Redesigning a nanobody against the assembly factor SdhE

The target is the FAD assembly factor SdhE from Alphaproteobacteria, and the binder is a nanobody.

Target sequence: MIEENRLRRLKFRAWHRGTKEADLMVGGFFDAHAASFTEEQADLFEALLEEEDVDIMAWAIGVAPCPARYEGAMMDAMRKLDYVPIAK

Starting binder sequence: QVQLVESGGGLVQPGGSLRLSCVDSRSTGGYFIMNWYRQAPGKERELVAALISSGSAFYADSVKGRFTISRDNAKNTVYLQMRDLKPEDTAVYYCNLLILGRGERGPWGQGTQVTVSS

Computed backbone of the complex, before any changes:
Amino acid sequence: MIEENRLRRLKFRAWHRGTKEADLMVGGFFDAHAASFTEEQADLFEALLEEEDVDIMAWAIGVAPCPARYEGAMMDAMRKLDYVPIAK
Amino acid sequence: QVQLVESGGGLVQPGGSLRLSCVDSRSTGGYFIMNWYRQAPGKERELVAALISSGSAFYADSVKGRFTISRDNAKNTVYLQMRDLKPEDTAVYYCNLLILGRGERGPWGQGTQVTVSS
């Protein structure tokens, strides 16, 4: 069971990466998928937040393979890039 | 029907350089990624470089340090500058647009052949 305060902290961390692109990719993914996270996926997402943003973006874009621990349904969904909020 | 047009390919010796061009006739609002893919005979198409519309560039490990992606906004042209070319870089190179938020790719062009051979 994912506690509401944990989700709020993860949302804050996902949206405060330090660059616009990283905010949009990581934060946008969280907003689109967090309601369906299992505890395992929440743990995996939290671990992902500790990685360097340039690496996360390279994995999601698909220009580099991600570490084996992140392979799976969550990373497959991140690679779709259909959750990035559209700027004007 | 809009189509990205690749050019600049050719035959080059190992260690040589080429610059590929991709002309994008669309007026694109919002966030997008301009990608360069390559496909060698009998292999799947692989992404080698990506440029986010904000200016950030990303590269596959196999080309990092040798290839540079850039954009000339005045000409709506994306370039792939390739240096220190190797036989394993031999492939047809394609550019492709990905619209962020929709996850939709534009159609593939015919590509431009790069052959690295002594």

All structures and binding outcomes here are computed from models of the target and binder together, not measured. Each design is compared with the parent, meaning the best design so far.

The first design carries I33→L/I52→T/L98→R. In the parent, binder I33 packs against target I61, I52 lies against target E21 and I61, and L98 rests on target L81. Once these three mutations are adopted, the binder is predicted to bind the target more tightly, so this design becomes the parent. L33 keeps I61, while T52 keeps only E21. The R98 side chain hydrogen-bonds to the backbone of target R79 and K80 and still packs on L81. The backbone of binder S54 also gains a hydrogen bond to E21. R98's added polar contacts probably help, though the three mutations are not separated.

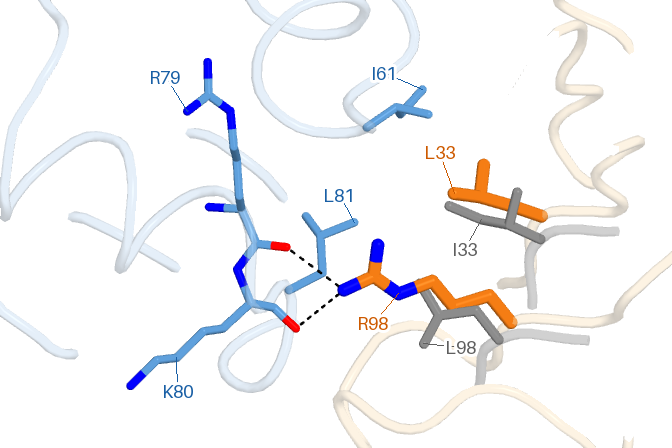
I33→L and L98→R near target I61, R79, K80 and L81, with the old side chains gray, the new ones orange and the target's residues blue. These views use one predicted model apiece and draw its polar contacts as dashes; the description keeps to bonds found in a majority of the models.

Next comes F58→N/G101→D. Binder F58 packs into a nonpolar patch of target V54, M57, A58 and I61, and the backbone of G101 hydrogen-bonds with the backbone of target L81. Here is what the pair does to this binder: it lowers predicted affinity by a large margin, and the parent stays. The model no longer places the binder reliably, so there are no new contacts to read. A small polar N is likely a poor substitute for F against that patch, but D101 may share the blame.

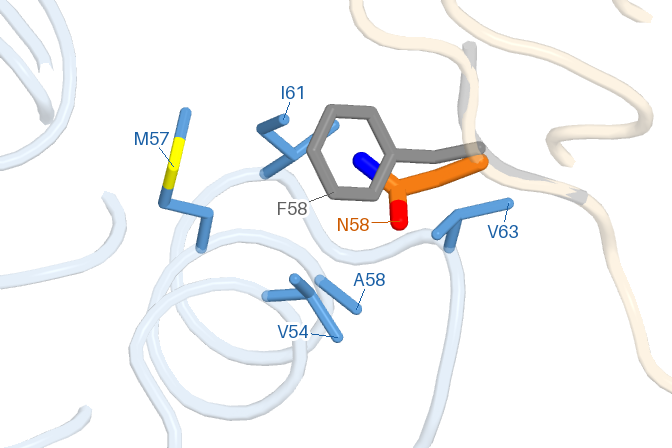
F58→N laid onto the earlier design's pose, near target V54, M57, A58, I61 and V63.

The third design is R102→F. Binder R102 only grazes target L81, D82 and I86. The predicted effect is unfavorable for binding, and the parent is kept. F102 now packs on target I86, which by itself might look like a gain, so the contacts do not explain the loss.

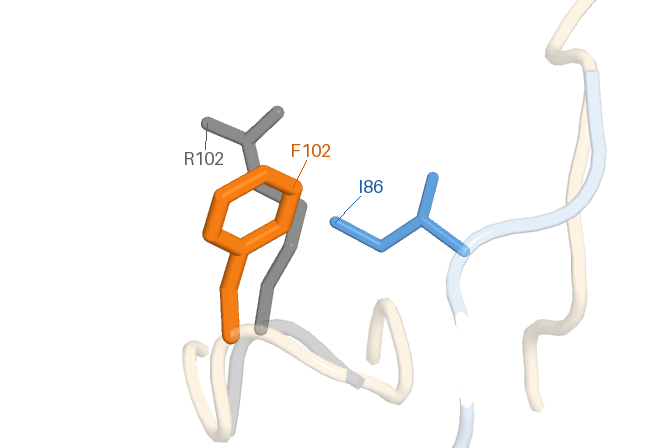
R102→F near target I86.

The next mutation is S56→L, at a binder position with no steady target contact in the parent. Its predicted consequence is that binding holds at about the same level, and the parent is not replaced. L56 makes only a glancing contact with target M57. Little is given up and little is gained, which probably accounts for the result.

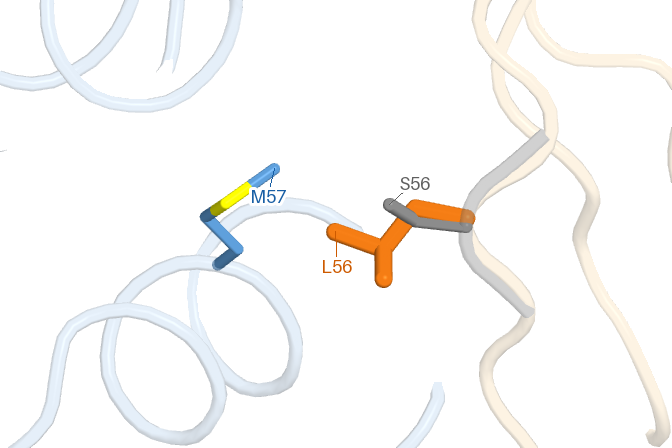
S56→L near target M57.

Now three mutations arrive together: G30→M/S54→H/G103→H. Binder G30 lightly touches target A87, S54 hydrogen-bonds to target E21 through both its side chain and its backbone, and G103 brushes target K80, L81 and D82. This variant behaves as a badly compromised binder in the prediction, and the parent remains. The binder shifts on the target. M30 packs on target I86, H54 packs on K20 and E21 without either hydrogen bond, and H103 has no steady contact. Binder F32 gains target M25 and V84, and S56 gains a hydrogen bond to E21, while Y31 loses K20 and L24 and F58 loses V54. Losing the S54 hydrogen bonds may contribute, but the mutations cannot be judged separately.

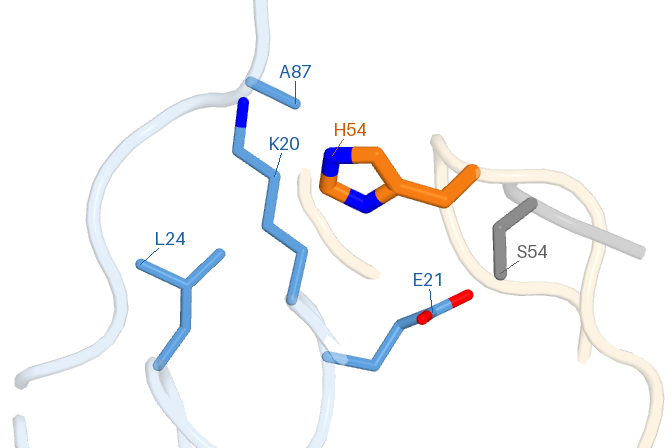
S54→H near target K20, E21, L24 and A87.

A50→P changes a small binder residue that just touches target I61. Once P50 is adopted, the binder is predicted to bind more tightly, and this design becomes the new parent. P50 packs on both target I61 and V63. Its larger nonpolar surface is the likely reason.

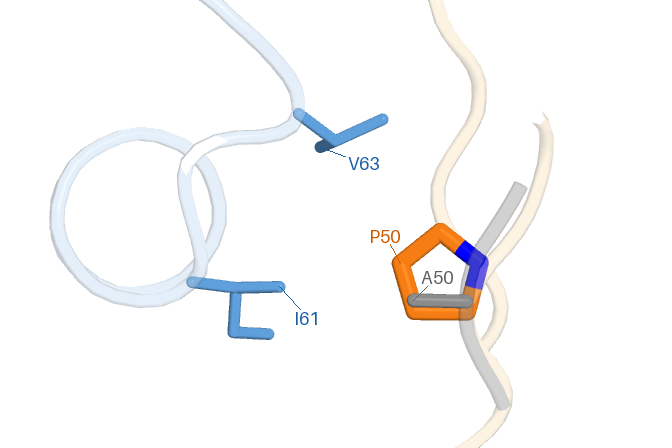
A50→P near target I61 and V63.

The next design combines L33→F/F58→Y/Y59→F. Binder L33 packs on target I61, F58 fills the patch of V54, M57, A58 and I61, and Y59 lightly touches target V63. Here is what the trio does: it lowers predicted affinity sharply, and the parent stands. No reliable placement is left to inspect. Y58 would bring a polar hydroxyl to a nonpolar patch, a plausible problem, but any of the three could be responsible.

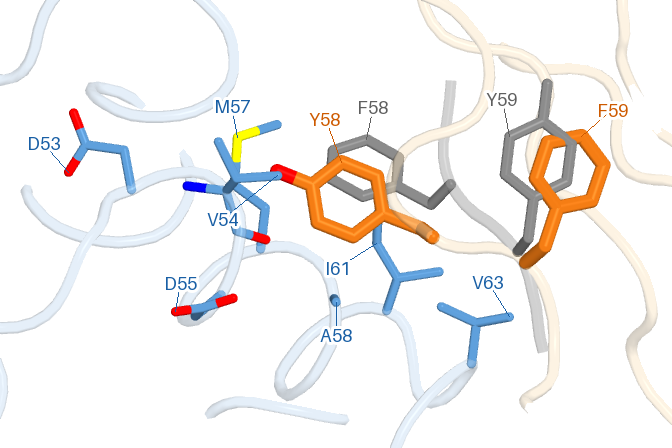
F58→Y and Y59→F laid onto the earlier design's pose, near target D53, V54, D55, M57, A58, I61 and V63.

L100→V trims a binder side chain that packs on target L81 and V84. The predicted effect is unfavorable for binding, so the parent is kept. V100 packs on target I86 instead. Around it, binder F32 picks up target M25 and V84 and T52 gains a hydrogen bond to E21, but Y31 lets go of K20, L24 and A87. The smaller V probably cannot cover the surface that L does.

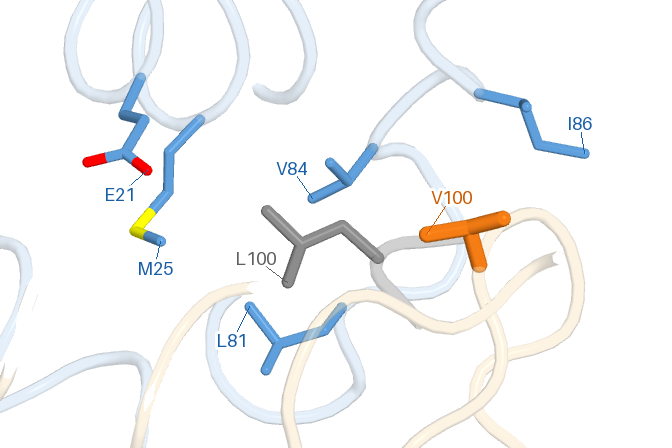
L100→V near target E21, M25, L81, V84 and I86.

L100→I tests the same position, where the parent's L again packs on target L81 and V84. Its predicted consequence is that binding worsens, and the parent stays. I100 just grazes target I86, although the backbone of binder G101 now hydrogen-bonds with the backbone of V84. I is as greasy as L, so shape is the likelier issue: both I and V branch close to the backbone, and L does not.

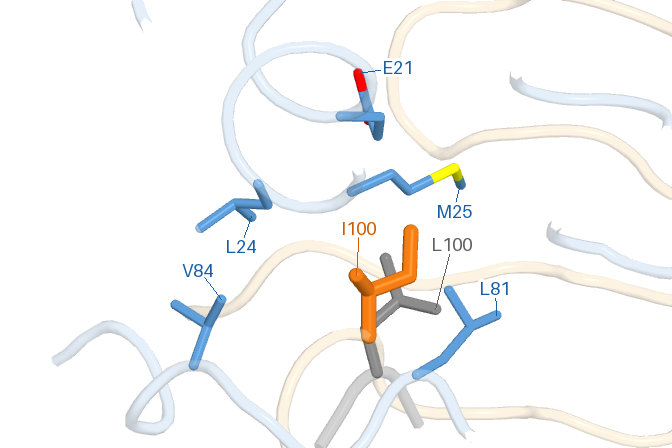
L100→I near target E21, L24, M25, L81 and V84.

G29→F/G101→W replaces two binder glycines with large aromatics. G29 has no steady target contact, while the backbone of G101 hydrogen-bonds with that of target L81. The variant behaves as a far weaker binder in the prediction, and the parent is unchanged. The modeled placement is not reliable. W101 puts great bulk where there was no side chain, which may be hard to fit, but F29 is not ruled out.

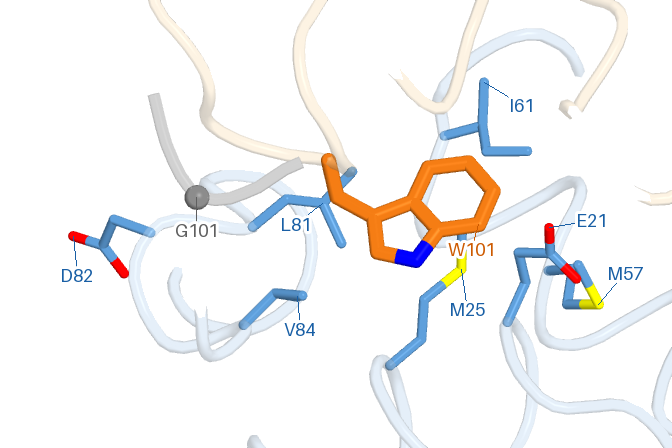
G101→W laid onto the earlier design's pose, near target E21, M25, M57, I61, L81, D82 and V84.

F58→E returns, alone this time, to the binder residue that packs on target V54, M57, A58 and I61. Once E58 is adopted, the binder is predicted to bind much more loosely, so the parent is retained. Its placement becomes unreliable. A negative charge is probably costly against a nonpolar patch.

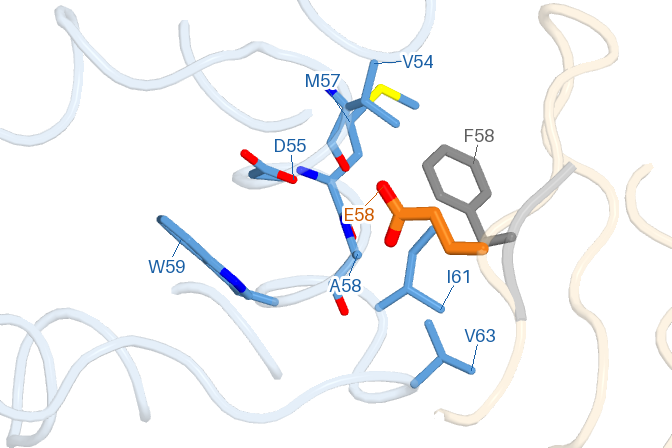
F58→E laid onto the earlier design's pose, near target V54, D55, M57, A58, W59, I61 and V63.

L33→V/F58→W keeps both binder positions nonpolar. In the parent, L33 packs on target I61, and F58 on V54, M57, A58 and I61. Here is what the pair does: it lowers predicted affinity by a large margin, and the parent holds its place. V33 still packs on I61, but W58 reaches only V54 and M57. W is larger than F and may not fit as well, though V33 could also matter.

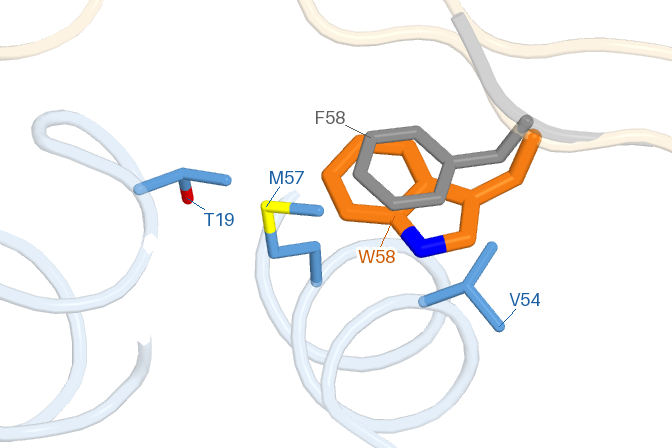
F58→W, with the old binder laid onto the new pose, near target T19, V54 and M57.

Y31→I/R98→Y touches two regions. Binder Y31 packs on target K20, L24 and A87, and the R98 side chain hydrogen-bonds to the backbone of R79 and K80 while packing on L81. The predicted effect is unfavorable for binding, and the parent stays. I31 packs on K20, E21 and L24, and Y98 keeps L81 and the bond to K80 but not the one to R79. Y98's reduced polar contact may play a part, but the two mutations are not separated.

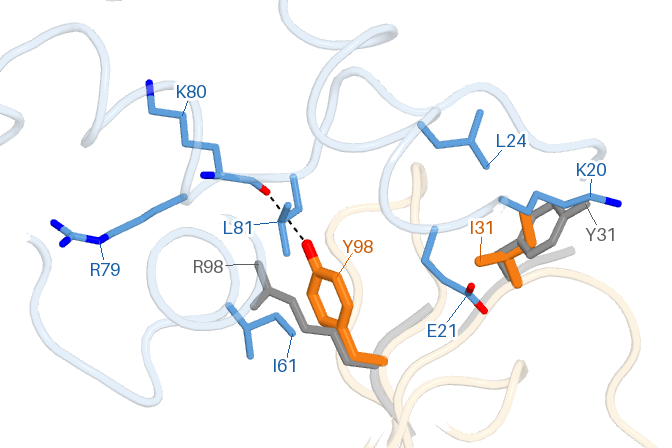
Y31→I and R98→Y near target K20, E21, L24, I61, R79, K80 and L81.

F58→V is another single mutation at the binder residue facing target V54, M57, A58 and I61. Its predicted consequence is that binding worsens greatly, and the parent remains. Again no trustworthy placement results. V is nonpolar but much smaller than F, so greasiness alone is probably not enough here.

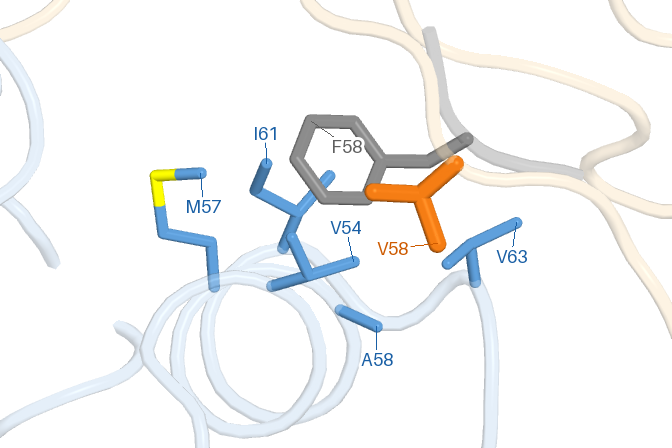
F58→V near target V54, M57, A58, I61 and V63.

L33→Q swaps the binder leucine that packs on target I61 for a polar residue. The variant behaves as a severely compromised binder in the prediction, and the parent is kept. Q33 makes only light contact with I61 and L81. Binder F32 gains M25, L81 and V84, while Y31 loses K20, L24 and A87. A polar amide is likely a poor partner for the nonpolar I61.

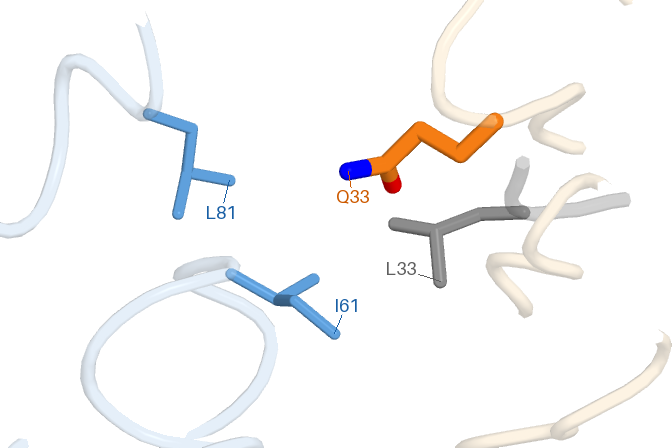
L33→Q near target I61 and L81.

The last design is S53→F/R102→T. Binder S53 hydrogen-bonds to target E21, and R102 packs on target I86. Once both mutations are adopted, the binder is predicted to bind more tightly, and the design replaces the parent. F53 packs on target K20, E21 and L24, while T102 only skims L81 and D82. S56 gains a hydrogen bond to E21, whereas S54 loses its backbone one and G101 its bond with L81. F53's broader contact is the likely benefit, but T102's share is unknown.

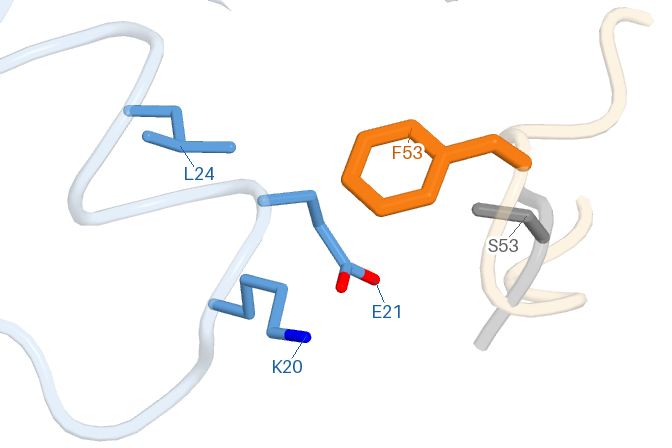
S53→F near target K20, E21 and L24.

This last design is the best overall, with predicted binding far better than the starting binder's.

Final binder sequence: QVQLVESGGGLVQPGGSLRLSCVDSRSTGGYFLMNWYRQAPGKERELVAPLTFSGSAFYADSVKGRFTISRDNAKNTVYLQMRDLKPEDTAVYYCNLRILGTGERGPWGQGTQVTVSS

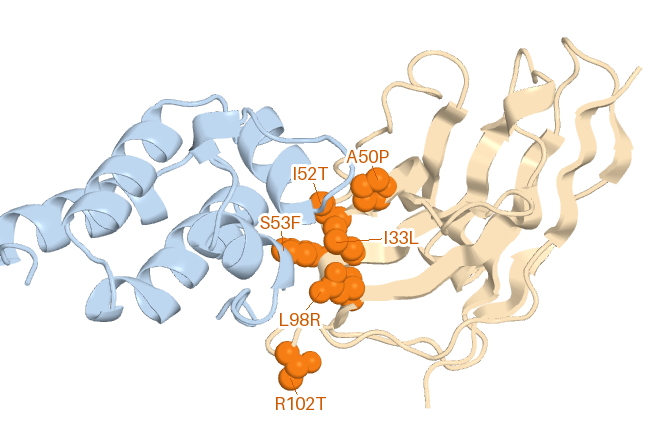
The whole final complex, with the target pale blue, the binder pale orange and the side chains that differ from the start shown as orange spheres.

What does this target want from a binder? The predictions favor, above all, F at binder position 58, against target V54, M57, A58 and I61. E and V each fail there alone, and N, Y and W fail in combinations, so polar, charged or differently sized replacements are best avoided. Position 33 favors L against I61: Q is heavily penalized, while F and V were tried only alongside changes at 58. P50 adds nonpolar contact with I61 and V63.

Near target E21, the predictions favor an aromatic F53 reaching K20 and L24 as well, with S54 and S56 supplying hydrogen bonds. Position 56 seems forgiving, since L was neutral there in an earlier parent. At 98, a long side chain such as R can hydrogen-bond to the target's backbone around K80 while packing on L81. Position 100 prefers L to V or I, beside V84 and I86. G101 is best left alone, since D and W both appeared in designs that fared far worse, though never by themselves. At 102, F is disfavored, and T is acceptable at least together with F53.